# Reshaping a minibinder against a folate-pathway kinase

At one side of this binding site sat a phenylalanine, in a loop with prolines close on either side. It belonged to our target, 2-amino-4-hydroxy-6-hydroxymethyldihydropteridine pyrophosphokinase from Rhodobacterales, an enzyme of folate biosynthesis. Facing it was a three-helix minibinder of 69 residues.

Target sequence: MVLIALGSNQSTGVGGPKETILKAIELVKEKGLVIRKLSQLYVTPAFPLGAGPEYVNAALEVSANLDPVHILGLLHEVEAELGRERSVRWGARTVDLDLLACGALICPDPETQGYWRMLALEEQMKRAPEQLILPHPRLQDRAFVLVPLADIAPDWVHPVLGASVGQMLDALPKEDKDSVRLAE

Starting binder: MTDEEMEELLEEVGFAFQRAYRLSPTAGDLEEARRLIRRLRRAAEDYRLTPQQQYLYRPYIAYLEAAEQ

In silico complex, binder last:
């Protein structure tokens, strides 16, 4: 079980963020990742409100016989391919593909995962990991991740927190959850 | 600074801030957000922000100040 988050807020000559997300999914499939489940698409505001275009977010479950670093490399290739197809203002990324989890795997180890996961929000804005951290250190804190993820993997249990996706989602502020709306 | 230049700077800051706020910012994303917010802070010394622009400015400055500590 490999869980992936997708997000885009860029409109392009061939379509908007929704079309970009759908194209990213096709490219993931072409890289040899087998799509098991796809969430509905959601719309979320930029933060702060009015700072930029709204995002479209989704979650995927894929299967692959590859280690996590190789999977991350394939996701970066999809991001790069879509970035080359578009001229974007201000260096904006056309699409974000984030590796959330590979089963119950903890990378690189529970102590390091815990350090990055427990950073306060303001510290998260100051520093970024230089290595793969699994489960993704932000997933438990982001409604735009957990809402789509609950469509496809509500019972996945965080191997460090011992909480399901459903439990982590229930723990978020109501305001955050309410900001994530179905696209359409 | 003209109104158009301030609007363009605010747009550029907004995009950089979104990269820094999103799920997996790089160290470069974080540095770029700080650089652009510093540029915005300097530009605002000579410019009267509208109430709507001030609404965006406040959280940007709050993040910059936290990052500078």
């Amino acid at each position: 079980m490999v869980l992936i988050a997708l997000g885009s807020n860029q409109s392009t000559g061939v379509g908007g963020p929704k079309e970009t997300i759908l194209k990213a999914i096709e490219l993931v499939k072409e890289k040899g990742l087998v799509i098991r489940k796809l969430s509905q698409l959601y719309v979320t505001p930029a933060f702060p409100l009015g700072a930029g275009p709204e995002y479209v977010n989704a979650a995927l479950e894929v299967s692959a016989n590859l280690d996590p670093v190789h999977i991350l490399g394939l996701l970066h290739e999809v991001e790069a391919e879509l970035g080359r197809e578009r001229s974007v203002r201000w260096g904006a990324r056309t699409v974000d593909l984030d590796l959330l989890a590979c089963g119950a795997l903890i990378c690189p180890d529970p102590e390091t995962q815990g350090y990055w996961r427990m950073l306060a929000l303001e510290e998260q804005m100051k520093r970024a990991p230089e290595q793969l951290i699994l489960p993704h250190p932000r997933l438990q804190d982001r409604a735009f991740v957990l809402v789509p993820l609950a469509d496809i993997a509500p019972d996945w249990v965080h191997p460090v927190l011992g909480a399901s996706v459903g439990q982590m989602l229930d723990a978020l502020p109501k305001e955050d959850k309410d900001s994530v709306r179905l696209a359409e | 600074m003209t109104d158009e230049e301030m609007e363009e700077l605010l747009e550029e800051v907004g995009f950089a801030f979104q990269r820094a706020y999103r799920l997996s910012p790089t160290a470069g994303d974080l540095e770029e957000a700080r650089r652009l917010i510093r540029r915005l802070r300097r530009a605002a010394e000579d410019y009267r922000l509208t109430p709507q622009q001030q609404y965006l400015y406040r959280p940007y400055i709050a993040y910059l100040e936290a990052a500078e500590q």

That phenylalanine was F47. The binder's first helix ran past it, reaching target W90 near one end and H136 at the other. The second helix touched the target's M125 to A128 stretch, and the third lay against the loop around P48.

Every structure and outcome here was computed, from comparisons of predicted interfaces, and none was measured. A script chose the edits, and each mutant was built on, and compared with, the best binder so far, which I'll call the working design.

## 1. E12R and A66S

With E12R and A66S, the complex was predicted to form about as readily as before. In the first helix, binder R12 leaned on target W90 just as the glutamate had, despite the reversed charge. In the third, S66 lost alanine's contact with target E122 but kept the backbone hydrogen bond to K126, which needs no particular side chain. Neither edit was kept.

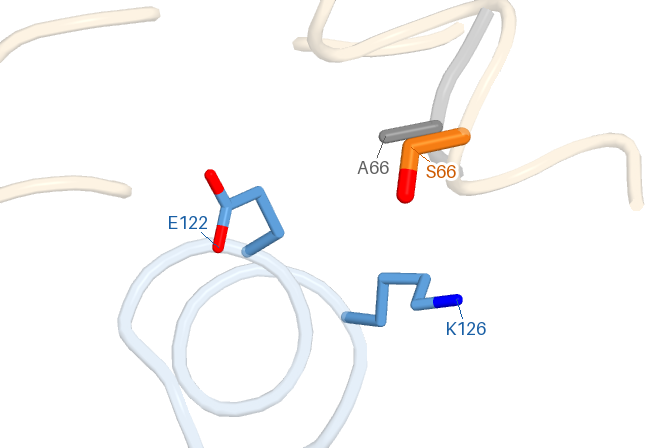
A66S beside target E122 and K126, with the old side chain gray, the new one orange and the target's residues blue, as in the other close-ups. Each close-up shows one of several predicted models, with close polar atoms joined by dashes; the text goes by what most predictions agree on, which may be fewer bonds.

## 2. Y60H

The Y60H mutant showed a large drop in predicted affinity. The third-helix tyrosine had rested against target P48, which histidine hardly reached, and binder L56 lost that proline too. Proline rings pack well against aromatic faces, so the smaller, more polar histidine probably covered this loop poorly. The tyrosine stayed.

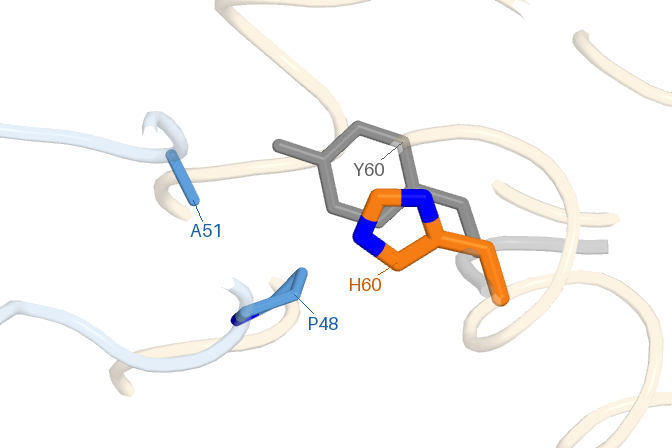
Y60H with target P48 and A51.

## 3. E11N and L30K

Between the working design and the mutant carrying E11N and L30K, the better predicted binder was the working design. Binder N11 still touched target W90 but lost the salt bridge to R89. In the second helix, leucine had lain along target M125, K126, R127 and A128. Lysine hydrogen-bonded to the backbone of Q124 and R127 but stopped packing against K126 and A128. Either edit could have caused the decline, and both were dropped.

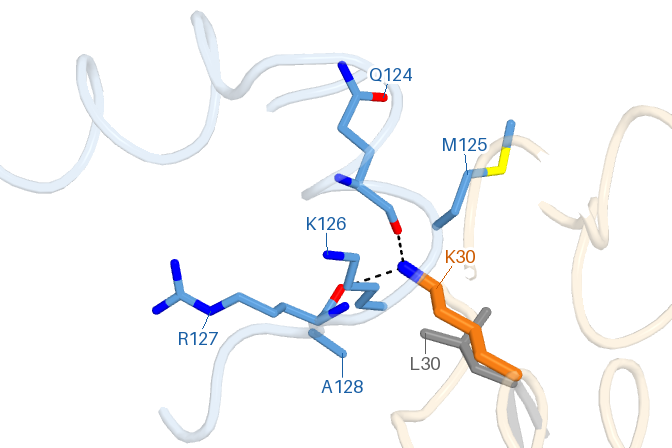
L30K with the target stretch from Q124 to A128.

## 4. E11V and R22F

In the mutant with E11V and R22F, the binder's predicted hold was weaker. Valine lost the salt bridge to target R89 and only grazed W90. Near the end of the first helix, F22 kept arginine's contact with target F144 but traded the target's Y55 for D96, placing a nonpolar ring beside a carboxylate. That looked like a poor match, though the paired edits left the cause open. Neither went forward.

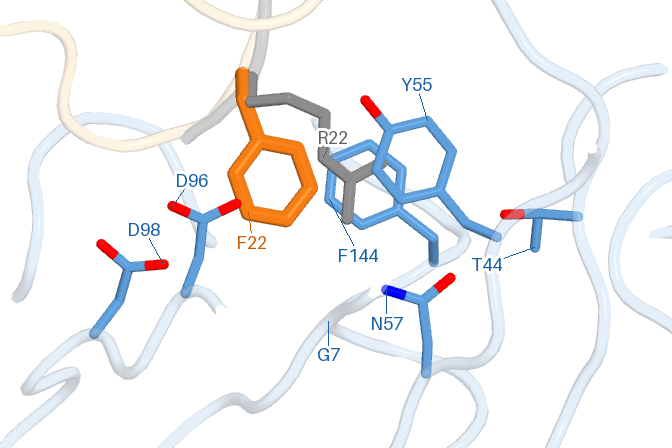
R22F among target T44, Y55, N57, D96, D98 and F144.

## 5. L30D

When the binder took L30D alone, the complex was predicted to form far less readily. Of the target stretch that leucine had covered, aspartate touched only K126. Farther away, binder R22 lost its packing against target Y55 and F144. Even with basic residues nearby, a short acid apparently could not replace leucine's nonpolar surface, so L30 remained.

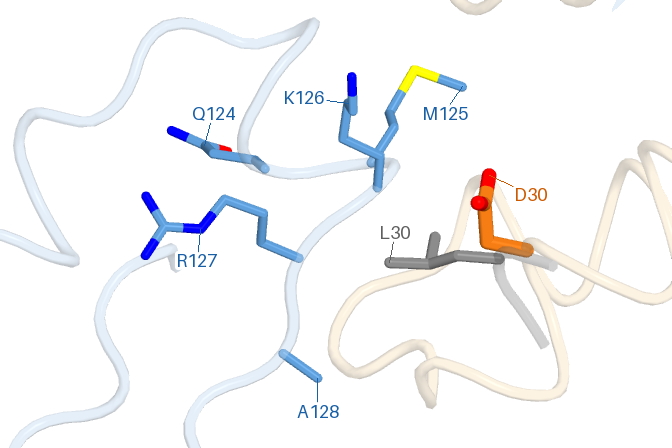
L30D against target Q124, M125, K126, R127 and A128.

## 6. E12Q and Y63W

For the mutant with E12Q and Y63W, predicted affinity roughly matched that of the working design. Binder Q12 kept the contact with target W90. In the third helix, tyrosine had touched both target F47 and M125, while tryptophan kept only M125. A large ring against that methionine may have been enough. With no clear gain, the working design stood.

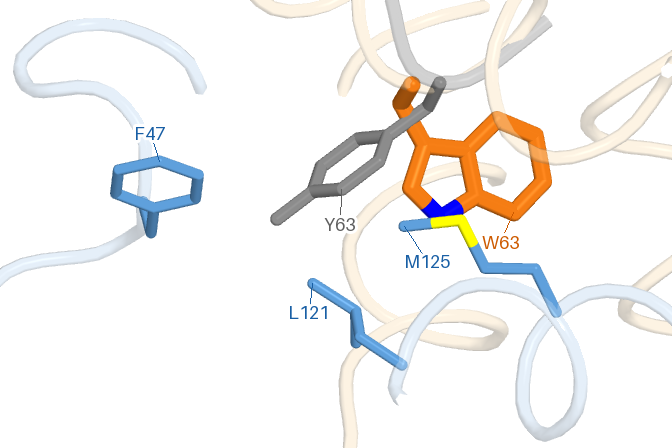
Y63W near target F47, L121 and M125.

## 7. Y63V

Set against the Y63V mutant, the working design was by far the better predicted binder. Valine lost both target F47 and M125 and touched L121 instead, while binder E11 lost its salt bridge to R89. Since tryptophan had been tolerated here, the likely trouble was reach: a short, branched side chain could not cover M125 as the rings did. The edit was discarded.

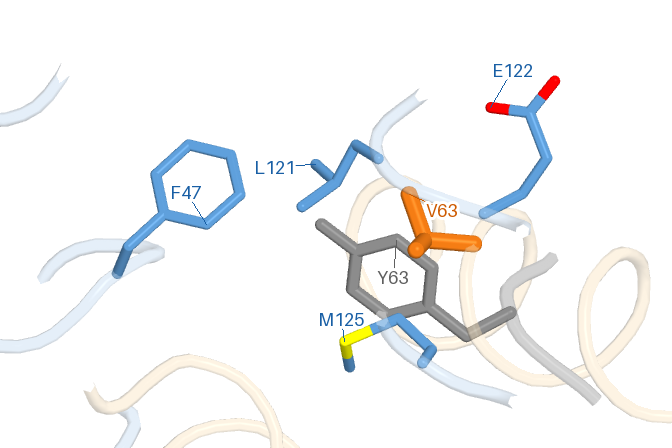
Y63V with target F47, L121, E122 and M125.

## 8. P59R

P59R left the binder's predicted hold essentially unchanged. The third-helix proline had touched target P48, and arginine reached both P48 and F47. Elsewhere, binder R22 gained a salt bridge to target D96. These extra contacts brought no clear benefit, for reasons the contacts themselves did not reveal, and P59 stayed.

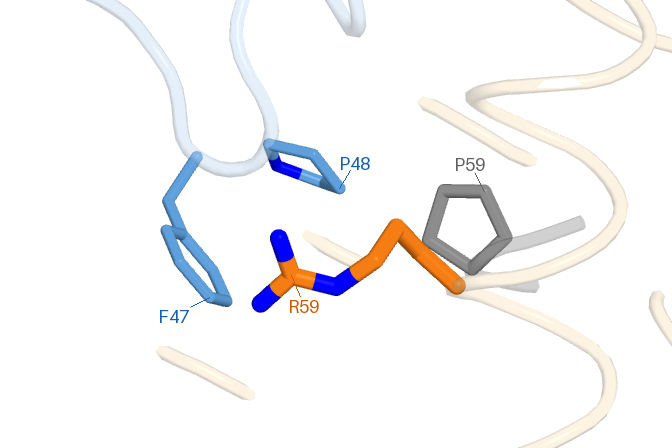
P59R beside target F47 and P48.

## 9. P25M

With P25M, the complex was predicted to form more readily. In the loop after the binder's first helix, proline had only brushed target A128. Methionine extended to P129, H136 and P137, and its long, flexible, nonpolar side chain plausibly suited this cluster of rings. Contacts shifted elsewhere too, with binder F15 leaving target A92 for N9 and Q10. This mutant became the working design.

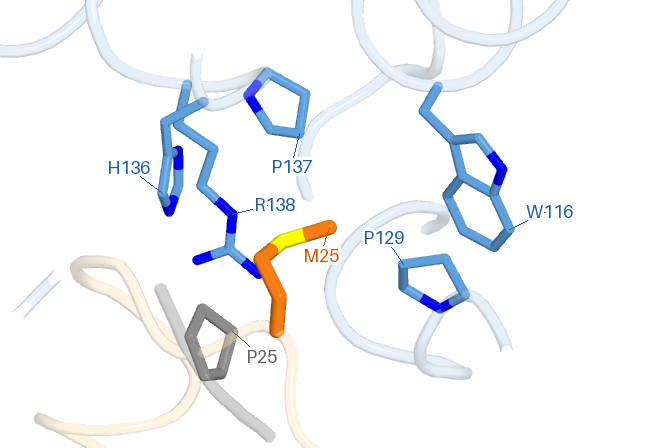
P25M with target W116, P129, H136, P137 and R138, the old binder laid onto the new pose.

## 10. L23Y

The L23Y mutant had sharply lower predicted affinity. At the end of the first helix, leucine had nestled among target D98, H136, F144 and V145, with its backbone hydrogen-bonded to H136. Tyrosine found a hydrogen bond to N57 and a contact with D96, but lost H136 and V145. The rigid ring seemingly could not sit where the aliphatic chain had, and the edit was dropped.

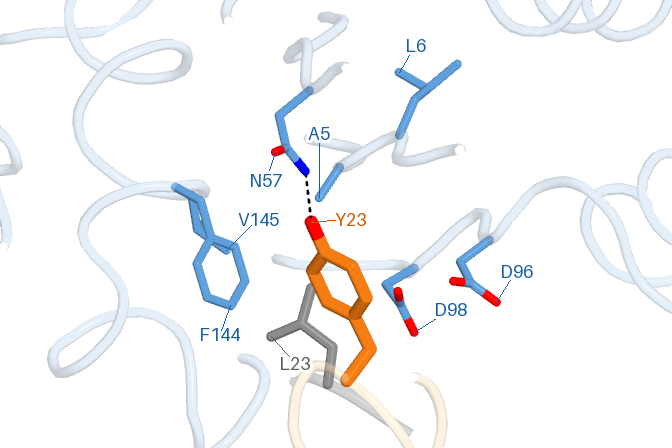
L23Y among target N57, D96, D98, F144 and V145.

## 11. R22Q

Of the working design and the R22Q mutant, the predictions strongly preferred the working design. By now, binder R22 was hydrogen-bonding to target T44, N57 and the backbone of P45, while its own backbone bonded to R138 and R142. Glutamine still packed against target Y55 and F144, but of those bonds it kept only the one to R138. Arginine's length and branched hydrogen-bonding tip were probably what this site needed, and it stayed.

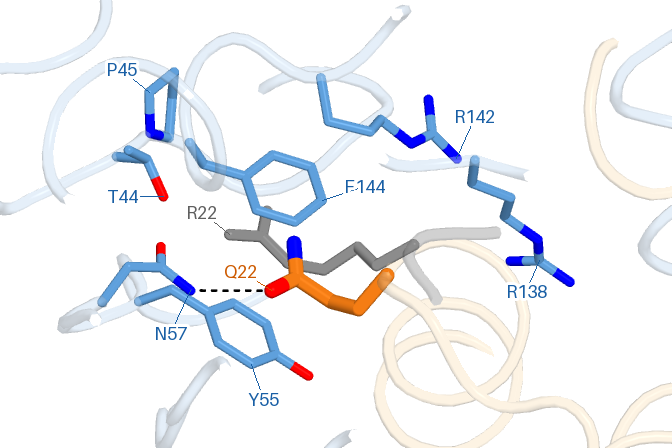
R22Q with target T44, P45, Y55, N57, R138, R142 and F144.

## 12. E11A

In the E11A mutant, the predicted hold was about the same. Alanine gave up the salt bridge to target R89 and still touched W90, so that bridge apparently contributed little. This cast some suspicion on L30K and R22F, the earlier partners of edits at position 11, although those mutants had used other substitutions in an earlier design. E11A was not adopted.

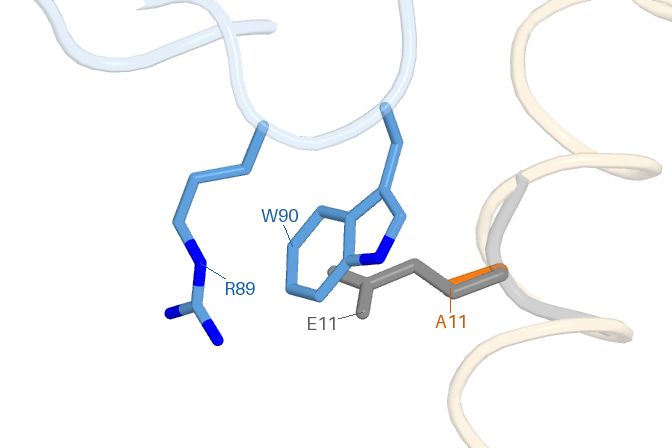
E11A beside target R89 and W90.

## 13. F15Y and A20G

With F15Y and A20G, the complex was predicted to form far less readily, and no reliable binding arrangement emerged. Binder F15 had packed against target N9, Q10, P53 and W90, and the backbone of A20 had bonded to R138. An added hydroxyl might have crowded the first site, or glycine might have loosened the helix. Without a trustworthy structure or separate mutants, these remained guesses. Both edits were set aside.

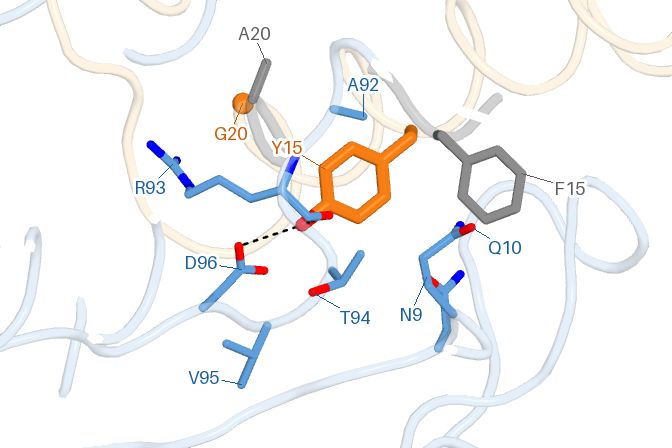
F15Y and A20G, with target N9, Q10 and the stretch from A92 to D96.

## 14. D29Q

The D29Q mutant lost predicted affinity. The aspartate, in the binder's second helix, had formed a salt bridge with target R93, which neutral glutamine scarcely touched. Unlike the bridge at position 11, this charge pair appeared to matter, and D29 was retained.

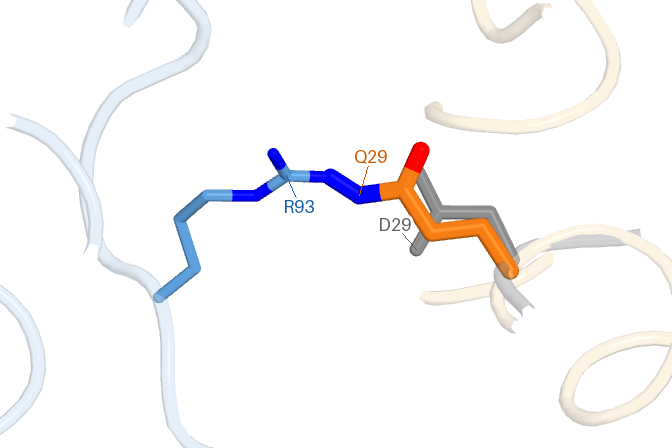
D29Q facing target R93.

## 15. Q18N and L23M

Between the working design and the mutant with Q18N and L23M, the mutant was the better predicted binder. Binder N18 preserved glutamine's packing against target A46 and Y55 and its hydrogen bond to the F47 backbone. M23 kept leucine's contacts and added target R142, perhaps because a flexible chain could adapt where tyrosine could not. Binder E11 lost its bridge to R89. Neither edit could be credited alone, and both joined P25M in the working design.

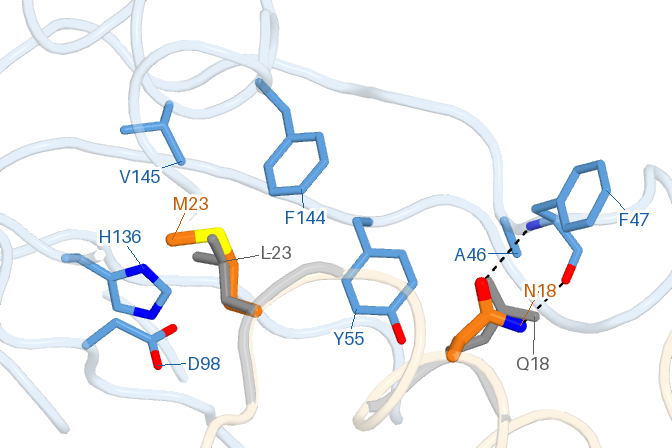
L23M and Q18N with target A46, F47, Y55, D98, H136, F144 and V145.

## 16. R22Y

R22Y weakened the binder's predicted hold. Tyrosine packed against target F47, R142 and F144, but lost the hydrogen bonds to T44, P45, N57 and R138. New contacts between the binder's N-terminal end and target R89 and W90 did not compensate. As with glutamine, packing seemed no substitute for arginine's polar network, so R22 stayed.

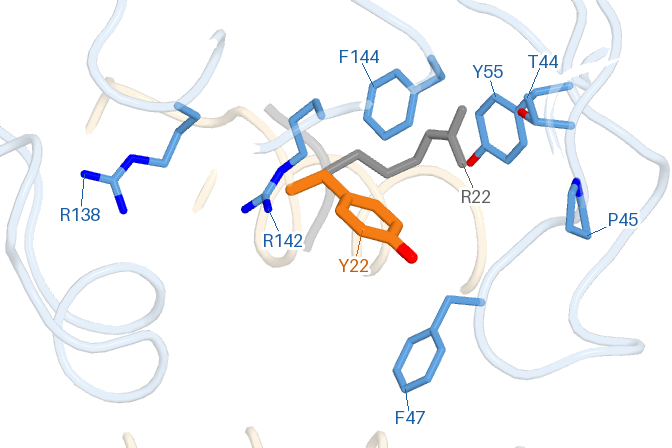
R22Y with target T44, P45, F47, Y55, R138, R142 and F144.

## 17. E12R and Y63W

With E12R and Y63W, the complex was predicted to form about as readily as before. Binder E12 had by then formed a salt bridge with target R89. Arginine lay against W90 instead, and E11 picked up the bridge. W63 lost tyrosine's hydrogen bond to the target's M125 backbone but still packed on that residue, again suggesting that the ring mattered more than the hydroxyl. Neither edit was kept.

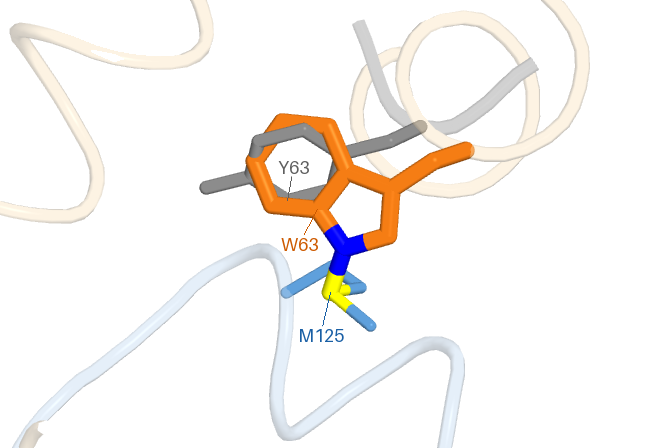
Y63W against target M125.

## What the predictions favored

The best design overall carried Q18N, L23M and P25M, and was predicted to bind far better than the starting one.

Final binder: MTDEEMEELLEEVGFAFNRAYRMSMTAGDLEEARRLIRRLRRAAEDYRLTPQQQYLYRPYIAYLEAAEQ

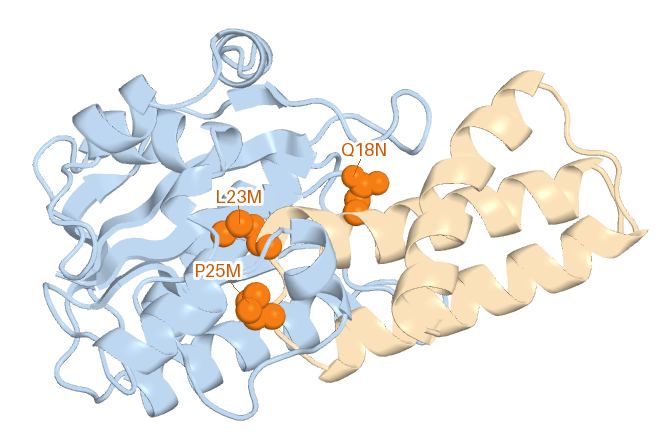
The whole final complex, with the target pale blue, the binder pale orange and the side chains that differ from the start as orange spheres.

The predictions centered this interface on the end of the binder's first helix and the following loop. They favored arginine at 22, bonding to target T44, P45 and N57, and a flexible aliphatic side chain at 23, against H136, F144 and V145. At 25 they favored methionine, reaching P129, H136 and P137. Either amide at 18 could bond to the target's F47 backbone.

Around that core, they favored an acid at binder position 29 for target R93, leucine at 30 along M125 to A128, tyrosine at 60, which had first covered P48, and a large aromatic at 63 against M125. Positions 11, 12, 59 and 66 tolerated some changes without gaining from them.

The edits to avoid, by these predictions, were replacing binder R22, putting tyrosine at 23, neutralizing D29, placing charge at 30 (most clearly an acid), shrinking the rings at 60 or 63, and combining F15Y with A20G.